Q: The target is a bacterial cyclic nucleotide-binding domain-containing protein: MSELARIETVVFLQSVDVFSYCKAEEVLRIAAIAQERSVAAGEKIYSANEPAEAMFCVVRGSVKVEPGNGETKIVGPLATFGGVDILRSRLRTTSATAETDTLLLAIESDDLFDLLSNNIEIVKALFRHLIERFQHE

The starting binder is a nanobody, numbered sequentially along its chain: QVQLQESGGGLVQPGGSLRLSCAASGSTVSDLFMGWYRQAPGKQREPVAISFSDDNTFYAEPVKGRFTISRDNAQNKVYLQMNSLKPEDTAVYYCWLLDDETESLSWGQGTQVTVSS

Co-folded model of the target and the binder:
Amino acid sequence: MSELARIETVVFLQSVDVFSYCKAEEVLRIAAIAQERSVAAGEKIYSANEPAEAMFCVVRGSVKVEPGNGETKIVGPLATFGGVDILRSRLRTTSATAETDTLLLAIESDDLFDLLSNNIEIVKALFRHLIERFQHE
Amino acid sequence: QVQLQESGGGLVQPGGSLRLSCAASGSTVSDLFMGWYRQAPGKQREPVAISFSDDNTFYAEPVKGRFTISRDNAQNKVYLQMNSLKPEDTAVYYCWLLDDETESLSWGQGTQVTVSS
Repeated sequence: MSELARIETVVFLQSVDVFSYCKAEEVLRIAAIAQERSVAAGEKIYSANEPAEAMFCVVRGSVKVEPGNGETKIVGPLATFGGVDILRSRLRTTSATAETDTLLLAIESDDLFDLLSNNIEIVKALFRHLIERFQHE
Repeated sequence: QVQLQESGGGLVQPGGSLRLSCAASGSTVSDLFMGWYRQAPGKQREPVAISFSDDNTFYAEPVKGRFTISRDNAQNKVYLQMNSLKPEDTAVYYCWLLDDETESLSWGQGTQVTVSS
């Protein structure tokens, strides 16, 4: 089932903060591996200590991310969650639960690694985002 | 705050090798995103190697296959092994560390690498 046309997915992903330095052609490649996932309010998306198998972007709704040793975060539209565990190749350090009925775009870890391995410009864009986020604060 | 110091740069002939070292001090940090940038004369800084983990390490195309990033977490050190050096590799090389949990980014002061006959 798809609630978004391909072009709507691309336009949405262009506005997602971690992809803000990607070119349109790079966003098209990200969109090609993104899969829609609907979650009902109260459903668990993942739990701490599970394998990290996907990262997520919120299209609509909200997600509560509860770290074991940090403050709880509420993640809304245009934001991502769950990607750091994938990048670190480690088990989930947080739990994520939908607060409301939520539409996500999921990027599976294997697909993400294949994309990054073949698209160094996407890696550079992600790194540029990280640098700008922390150096301007 | 973590302090970074690069070493191991110098003058080397084309085809030669150098191993850069980046020593961290100020605190003990177990898991870090890490990498190396370089800046050639008259150019902007460019990424050389970006490592999110041992399994998720990426290299810029001009250095792929010639450079290898690695880490020694027990000593809080990061390395860049540079082989088959070319004059185009001449630059100041900077290491960086990012601790995403504390949201702190640290840069070194740089070490000069010169590849010339």

Where do they meet?

A: Mostly on target helices, where Leu87, Phe113, Val123, Phe127, Leu130, Ile131 and Phe134 form a hydrophobic surface, with polar Arg88, Ser89 and Arg90 nearby. All structures and binding outcomes here are computer predictions, not measurements.

Q: Each round mutates the template, the best design so far. Are Phe52→Pro, Asp100→Val and Leu105→Val tolerated together?

A: Yes, predicted affinity even improves greatly, making this the template. In CDR2, Pro52 keeps target Leu87 and exchanges Leu130 for Phe127. In CDR3, Val100 gives up a salt bridge to target Arg88 but keeps Val84 and adds Phe134, while Val105 retains Ile131 and Gln135. Compact nonpolar side chains may suit this surface, though no single mutation can be credited.

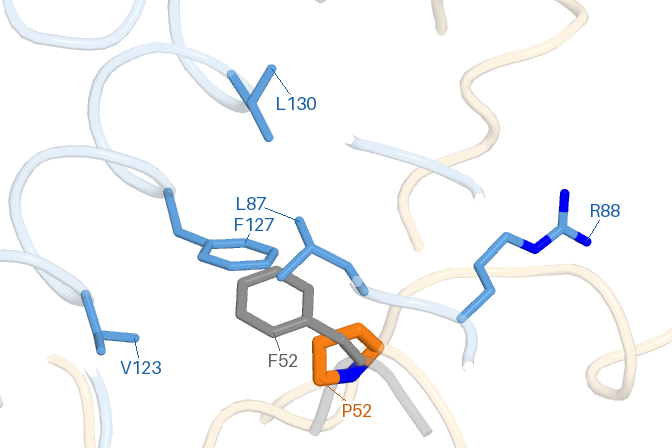
Phe52→Pro near target Leu87, Phe127 and Leu130, with the old side chain gray, the new one orange and target residues blue. Throughout, dashed lines are the polar contacts of just the one model drawn; some don't hold up in repeat predictions, and the text doesn't count them.

Q: True or false: Pro52→Glu, Asn56→Asp and Leu98→Ile would favor binding.

A: False; predicted binding falls sharply, with no reliable pose. Glu52 puts charge where proline meets target Leu87 and Phe127. Asp56, also in CDR2, cannot donate asparagine's hydrogen bond to the target Leu87 backbone. Either could outweigh the conservative CDR3 change at 98.

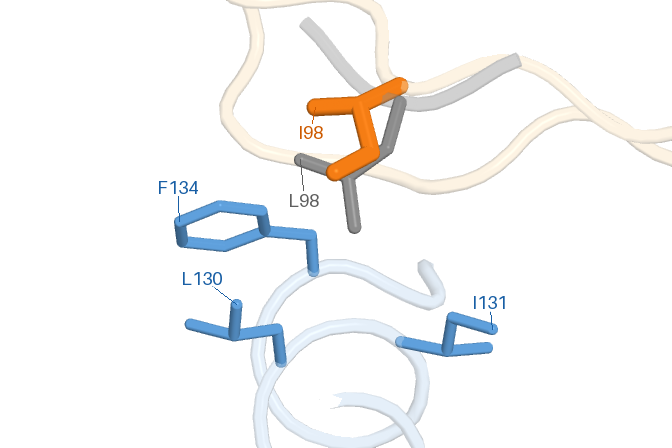
Leu98→Ile laid onto the template's pose, beside target Leu130, Ile131 and Phe134.

Q: Is the Ser30→Asp, Ser104→Asp variant likely to gain or lose affinity?

A: Likely to lose a lot, and its placement is uncertain. CDR1's Ser30 bonds to target Arg90 through backbone, and CDR3's Ser104 only grazes target Phe134 and His136. These light contacts do not explain the loss.

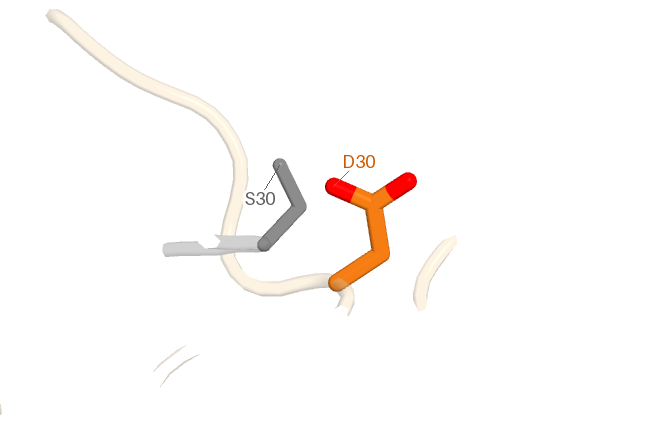
Ser30→Asp, with no target residue near enough to draw.

Q: If the template acquires Ser30→Lys and Trp96→Phe, which way would binding move?

A: Far downward, most likely, with no dependable pose. CDR3's Trp96 rests on target Phe127 and Ile131, which a smaller ring may cover poorly. Lys30 could also be repelled by target Arg90.

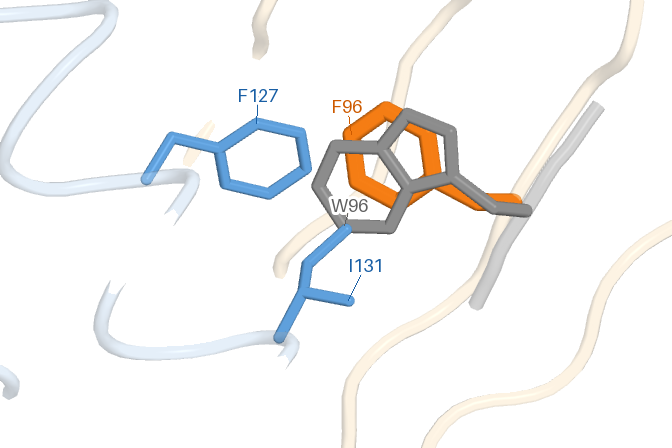
Trp96→Phe beside target Phe127 and Ile131.

Q: Would Tyr59→Glu and Trp96→His compromise the binder's hold?

A: Yes, severely in the prediction, which settles on no clear pose. CDR2's Tyr59 only brushes target Ile120, so suspicion falls more on histidine, which is smaller and more polar than the tryptophan covering target Phe127 and Ile131.

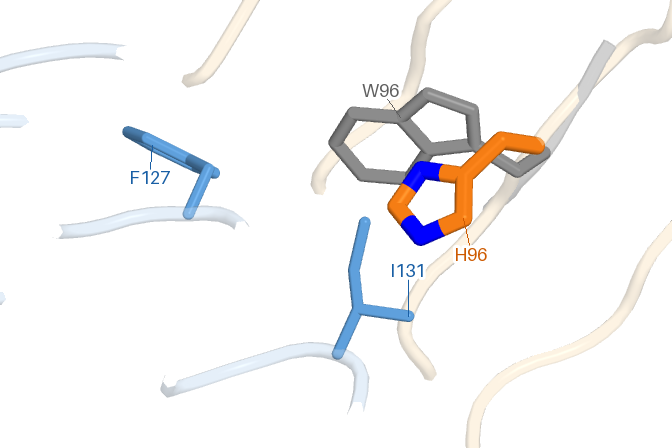
Trp96→His overlaid on the template's pose, beside target Phe127 and Ile131.

Q: Do Tyr59→Gly and Glu101→Ser enhance binding?

A: No, they reduce predicted binding. Position 59 still skims target Ile120, while CDR3's position 101 loses its faint contact with target Arg88. Removing a negative charge near arginine, or loosening CDR2 with glycine, might be the cost.

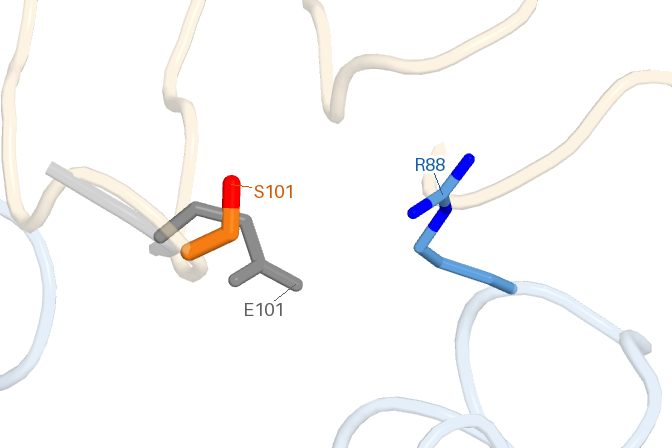
Glu101→Ser near target Arg88.

Q: Are Asp55→Asn and Leu98→Glu tolerated without loss of affinity?

A: No, much predicted affinity is lost, along with any credible pose. CDR2's Asp55 hardly meets target Ser89, but Leu98 sits among target Leu130, Ile131 and Phe134. Burying a carboxylate there is the likelier problem.

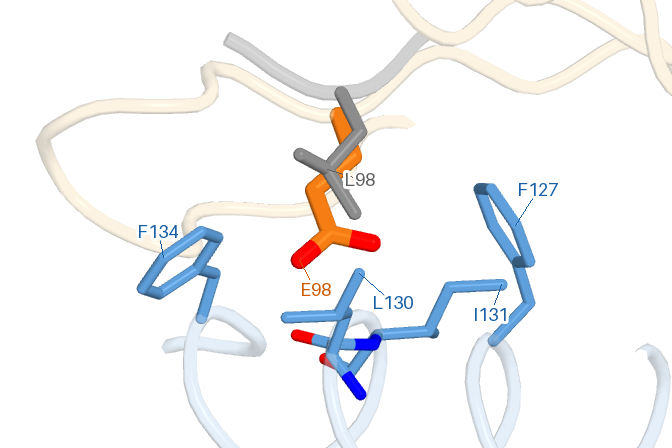
Leu98→Glu superposed on the template's pose, among target Phe127, Leu130, Ile131 and Phe134.

Q: True or false: Asp54→Pro with Leu98→Ile would favor binding.

A: True; predicted binding improves, and this becomes the template. Ile98 keeps leucine's partners, target Leu130, Ile131 and Phe134. CDR2's position 54 has no lasting contact before or after, and binder Phe33 loses target Val84, so contacts do not explain the gain. Proline may steady the loop. Isoleucine's presence here also suggests that the earlier loss involving it came from Glu52 or Asp56.

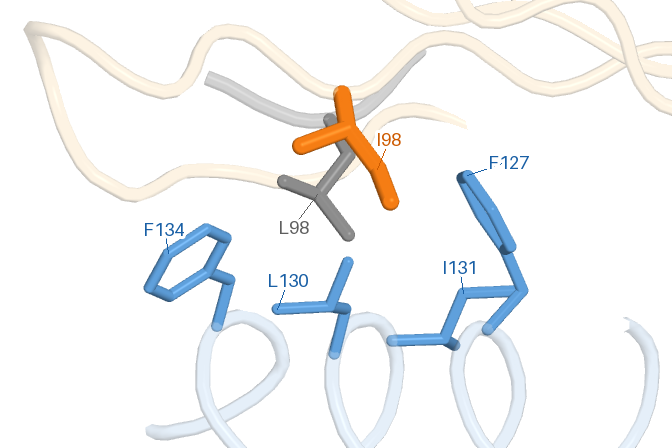
Leu98→Ile among target Phe127, Leu130, Ile131 and Phe134.

Q: Would Phe58→Met, Ser104→Met and Val105→Gly gain or lose affinity?

A: A heavy loss is expected, with the pose unresolved. CDR2's Phe58 lies against target Phe113, Leu116 and Val123, where flexible methionine may fit less snugly. Glycine removes the side chain meeting target Ile131 and Phe134, while Ser104 has little contact to lose.

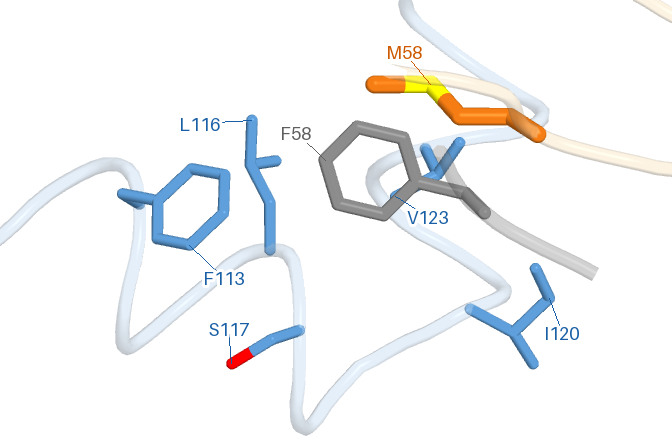
Phe58→Met near target Phe113, Leu116, Ile120 and Val123.

Q: Suppose the template takes Asn56→Phe, Val100→Glu and Val105→Asn. Where does binding go?

A: Steeply down, most likely, leaving no trustworthy pose. Phenylalanine cannot make Asn56's hydrogen bonds to target Ser89 and the Leu87 backbone. Both valines turn polar, one against target Val84 and Arg88, the other against Ile131 and Phe134. Any of these could contribute.

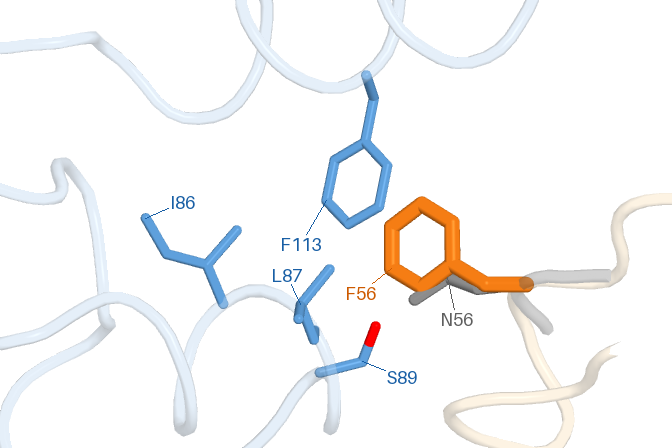
Asn56→Phe placed on the template's pose, near target Ile86, Leu87, Ser89 and Phe113.

Q: Would Ile50→Trp and Tyr59→Val weaken the hold?

A: Yes, the predicted hold weakens greatly and no firm pose emerges. CDR2's Ile50 fits against target Val123 and Phe127, where tryptophan may be too bulky. Tyr59 is marginal at target Ile120, yet every variant replacing it fares worse, so it may matter too.

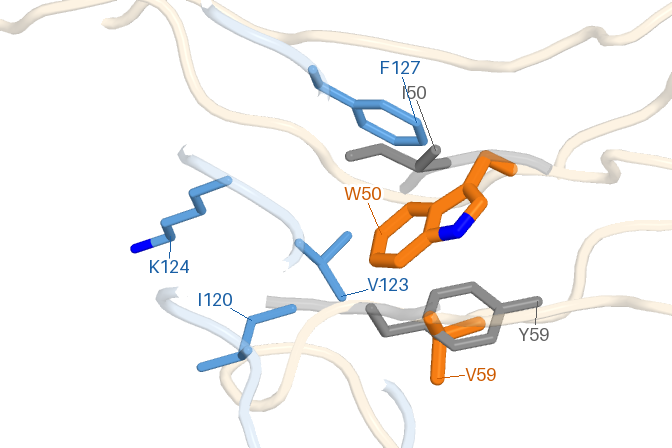
Ile50→Trp and Tyr59→Val near target Ile120, Val123, Lys124 and Phe127.

Q: Does the Ile50→Val, Val100→Ile variant enhance binding?

A: No, computed binding drops markedly and the placement becomes doubtful. Position 50 loses a carbon against target Val123 and Phe127, while 100 gains one against Val84 and Arg88. Both stay hydrophobic, which suggests that exact size matters in at least one place.

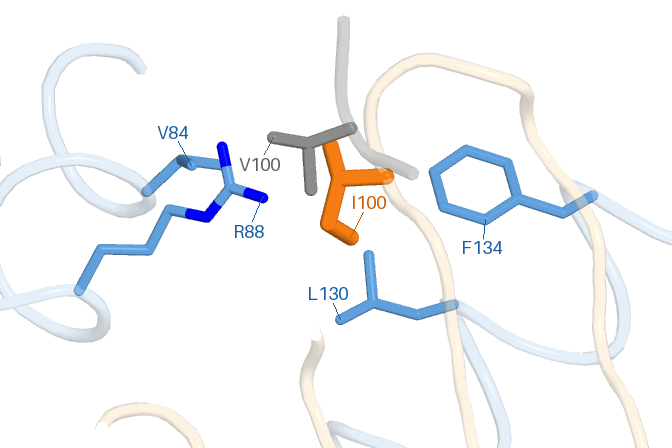
Val100→Ile near target Val84, Arg88, Leu130 and Phe134.

Q: Are Asn56→Ser and Val105→Trp tolerated?

A: No, predicted affinity plunges, without a convincing pose. Serine may be too short for Asn56's bonds to target Leu87 and Ser89, and tryptophan may crowd target Ile131 and Phe134, where valine fits.

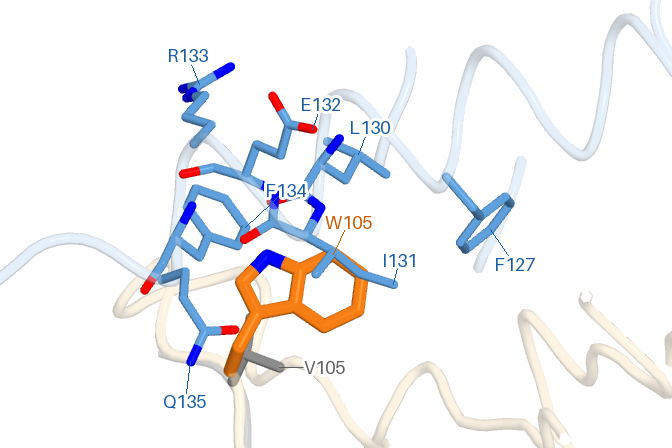
Val105→Trp set onto the template's pose, near target Leu130, Ile131, Phe134 and Gln135.

Q: True or false: Asp31→Gln and Phe33→Leu would favor binding.

A: False; this CDR1 pair is predicted to disfavor it. The salt bridge from position 31 to target Arg90 becomes a hydrogen bond. Leu33 keeps target Arg88 and Phe127 but loses Leu87 and Leu130. Binder Val100 picks up target Phe134, apparently too little to offset the lost charge and ring.

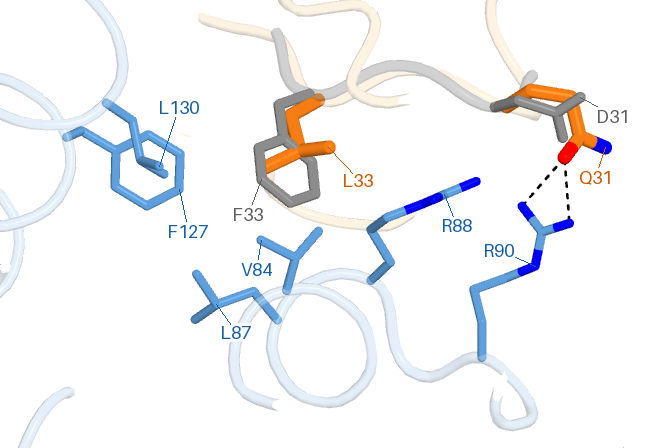
Phe33→Leu and Asp31→Gln near target Leu87, Arg88, Arg90, Phe127 and Leu130.

Q: Is affinity likely to rise or fall with Ser30→Gln and Phe58→Val?

A: Likely to fall a long way, with the pose in doubt. Ser30 now only grazes target Arg90, whereas Phe58 spans target Phe113, Leu116 and Val123. Valine probably cannot fill that space.

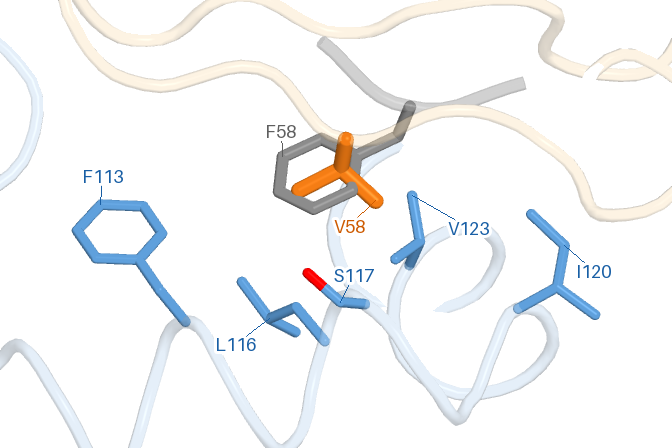
Phe58→Val near target Phe113, Leu116, Ile120 and Val123.

Q: With Leu32→Asn and Asp55→Ser, which direction would binding move?

A: Upward, most likely, so both enter the template. CDR1's position 32 makes no persistent contact either way, and Ser55 gains only a light touch on target Ser89. Binder Asp31 adds a backbone hydrogen bond to target Arg88, and binder Phe33 trades target Leu130 for Val84, while binder Glu101 loses a salt bridge to Arg88. The benefit may be indirect, through loop positioning.

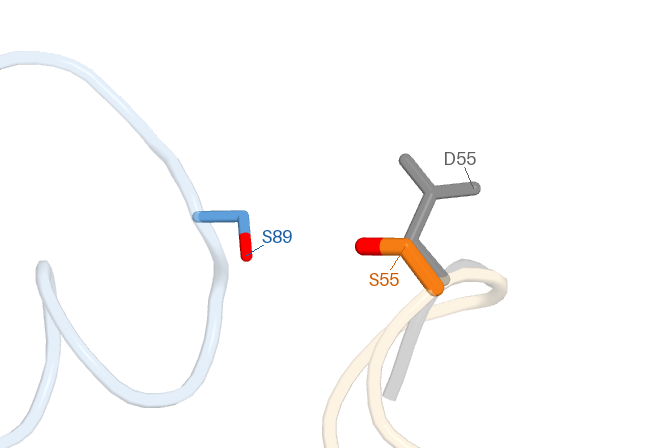
Asp55→Ser beside target Ser89.

Q: Which design is best overall?

A: That template, predicted to bind far better than the start, with a confidently modelled interface. It carries Leu32→Asn, Phe52→Pro, Asp54→Pro, Asp55→Ser, Leu98→Ile, Asp100→Val and Leu105→Val: QVQLQESGGGLVQPGGSLRLSCAASGSTVSDNFMGWYRQAPGKQREPVAISPSPSNTFYAEPVKGRFTISRDNAQNKVYLQMNSLKPEDTAVYYCWLIDVETESVSWGQGTQVTVSS

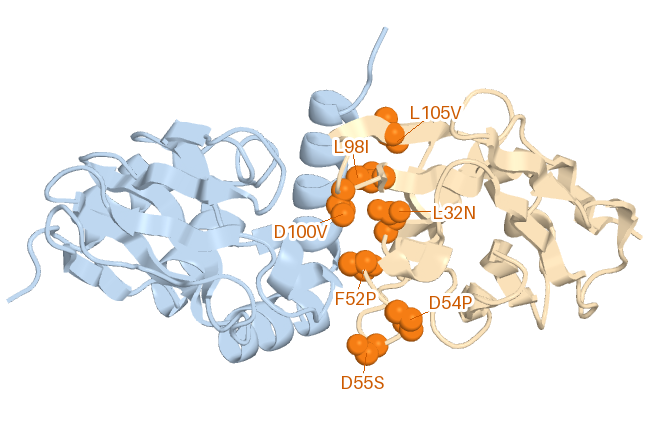
The final complex, with the target pale blue, the binder pale orange and side chains that differ from the start as orange spheres.

Q: What does this target want from a binder?

A: The predictions favor closely fitted hydrophobic packing with polar anchors around it, though grouped mutations leave individual roles inferred. Binder aromatics cover the broad patches: Phe33 on target Leu87 and Phe127, Phe58 on Leu116 and Val123, and Trp96 on Phe127 and Ile131. Compact nonpolar Ile50, Pro52, Ile98, Val100 and Val105 fill in around them.

At the edges, the predictions favor binder Asn56 hydrogen bonding to target Leu87 and Ser89, and binder Asp31 pairing with target Arg90. Binder Glu103 also forms a salt bridge with target Lys73, though it is never varied.

The modelled losses argue against charge at binder 52, 98 or 100, shrinking the aromatics, replacing Asn56, resizing Ile50, and glycine, asparagine or tryptophan at 105. Binder positions 32, 54 and 55, with little direct contact, appear to leave room for tuning, but variants changing the equally peripheral Ser30, Tyr59 or Ser104 all fare worse.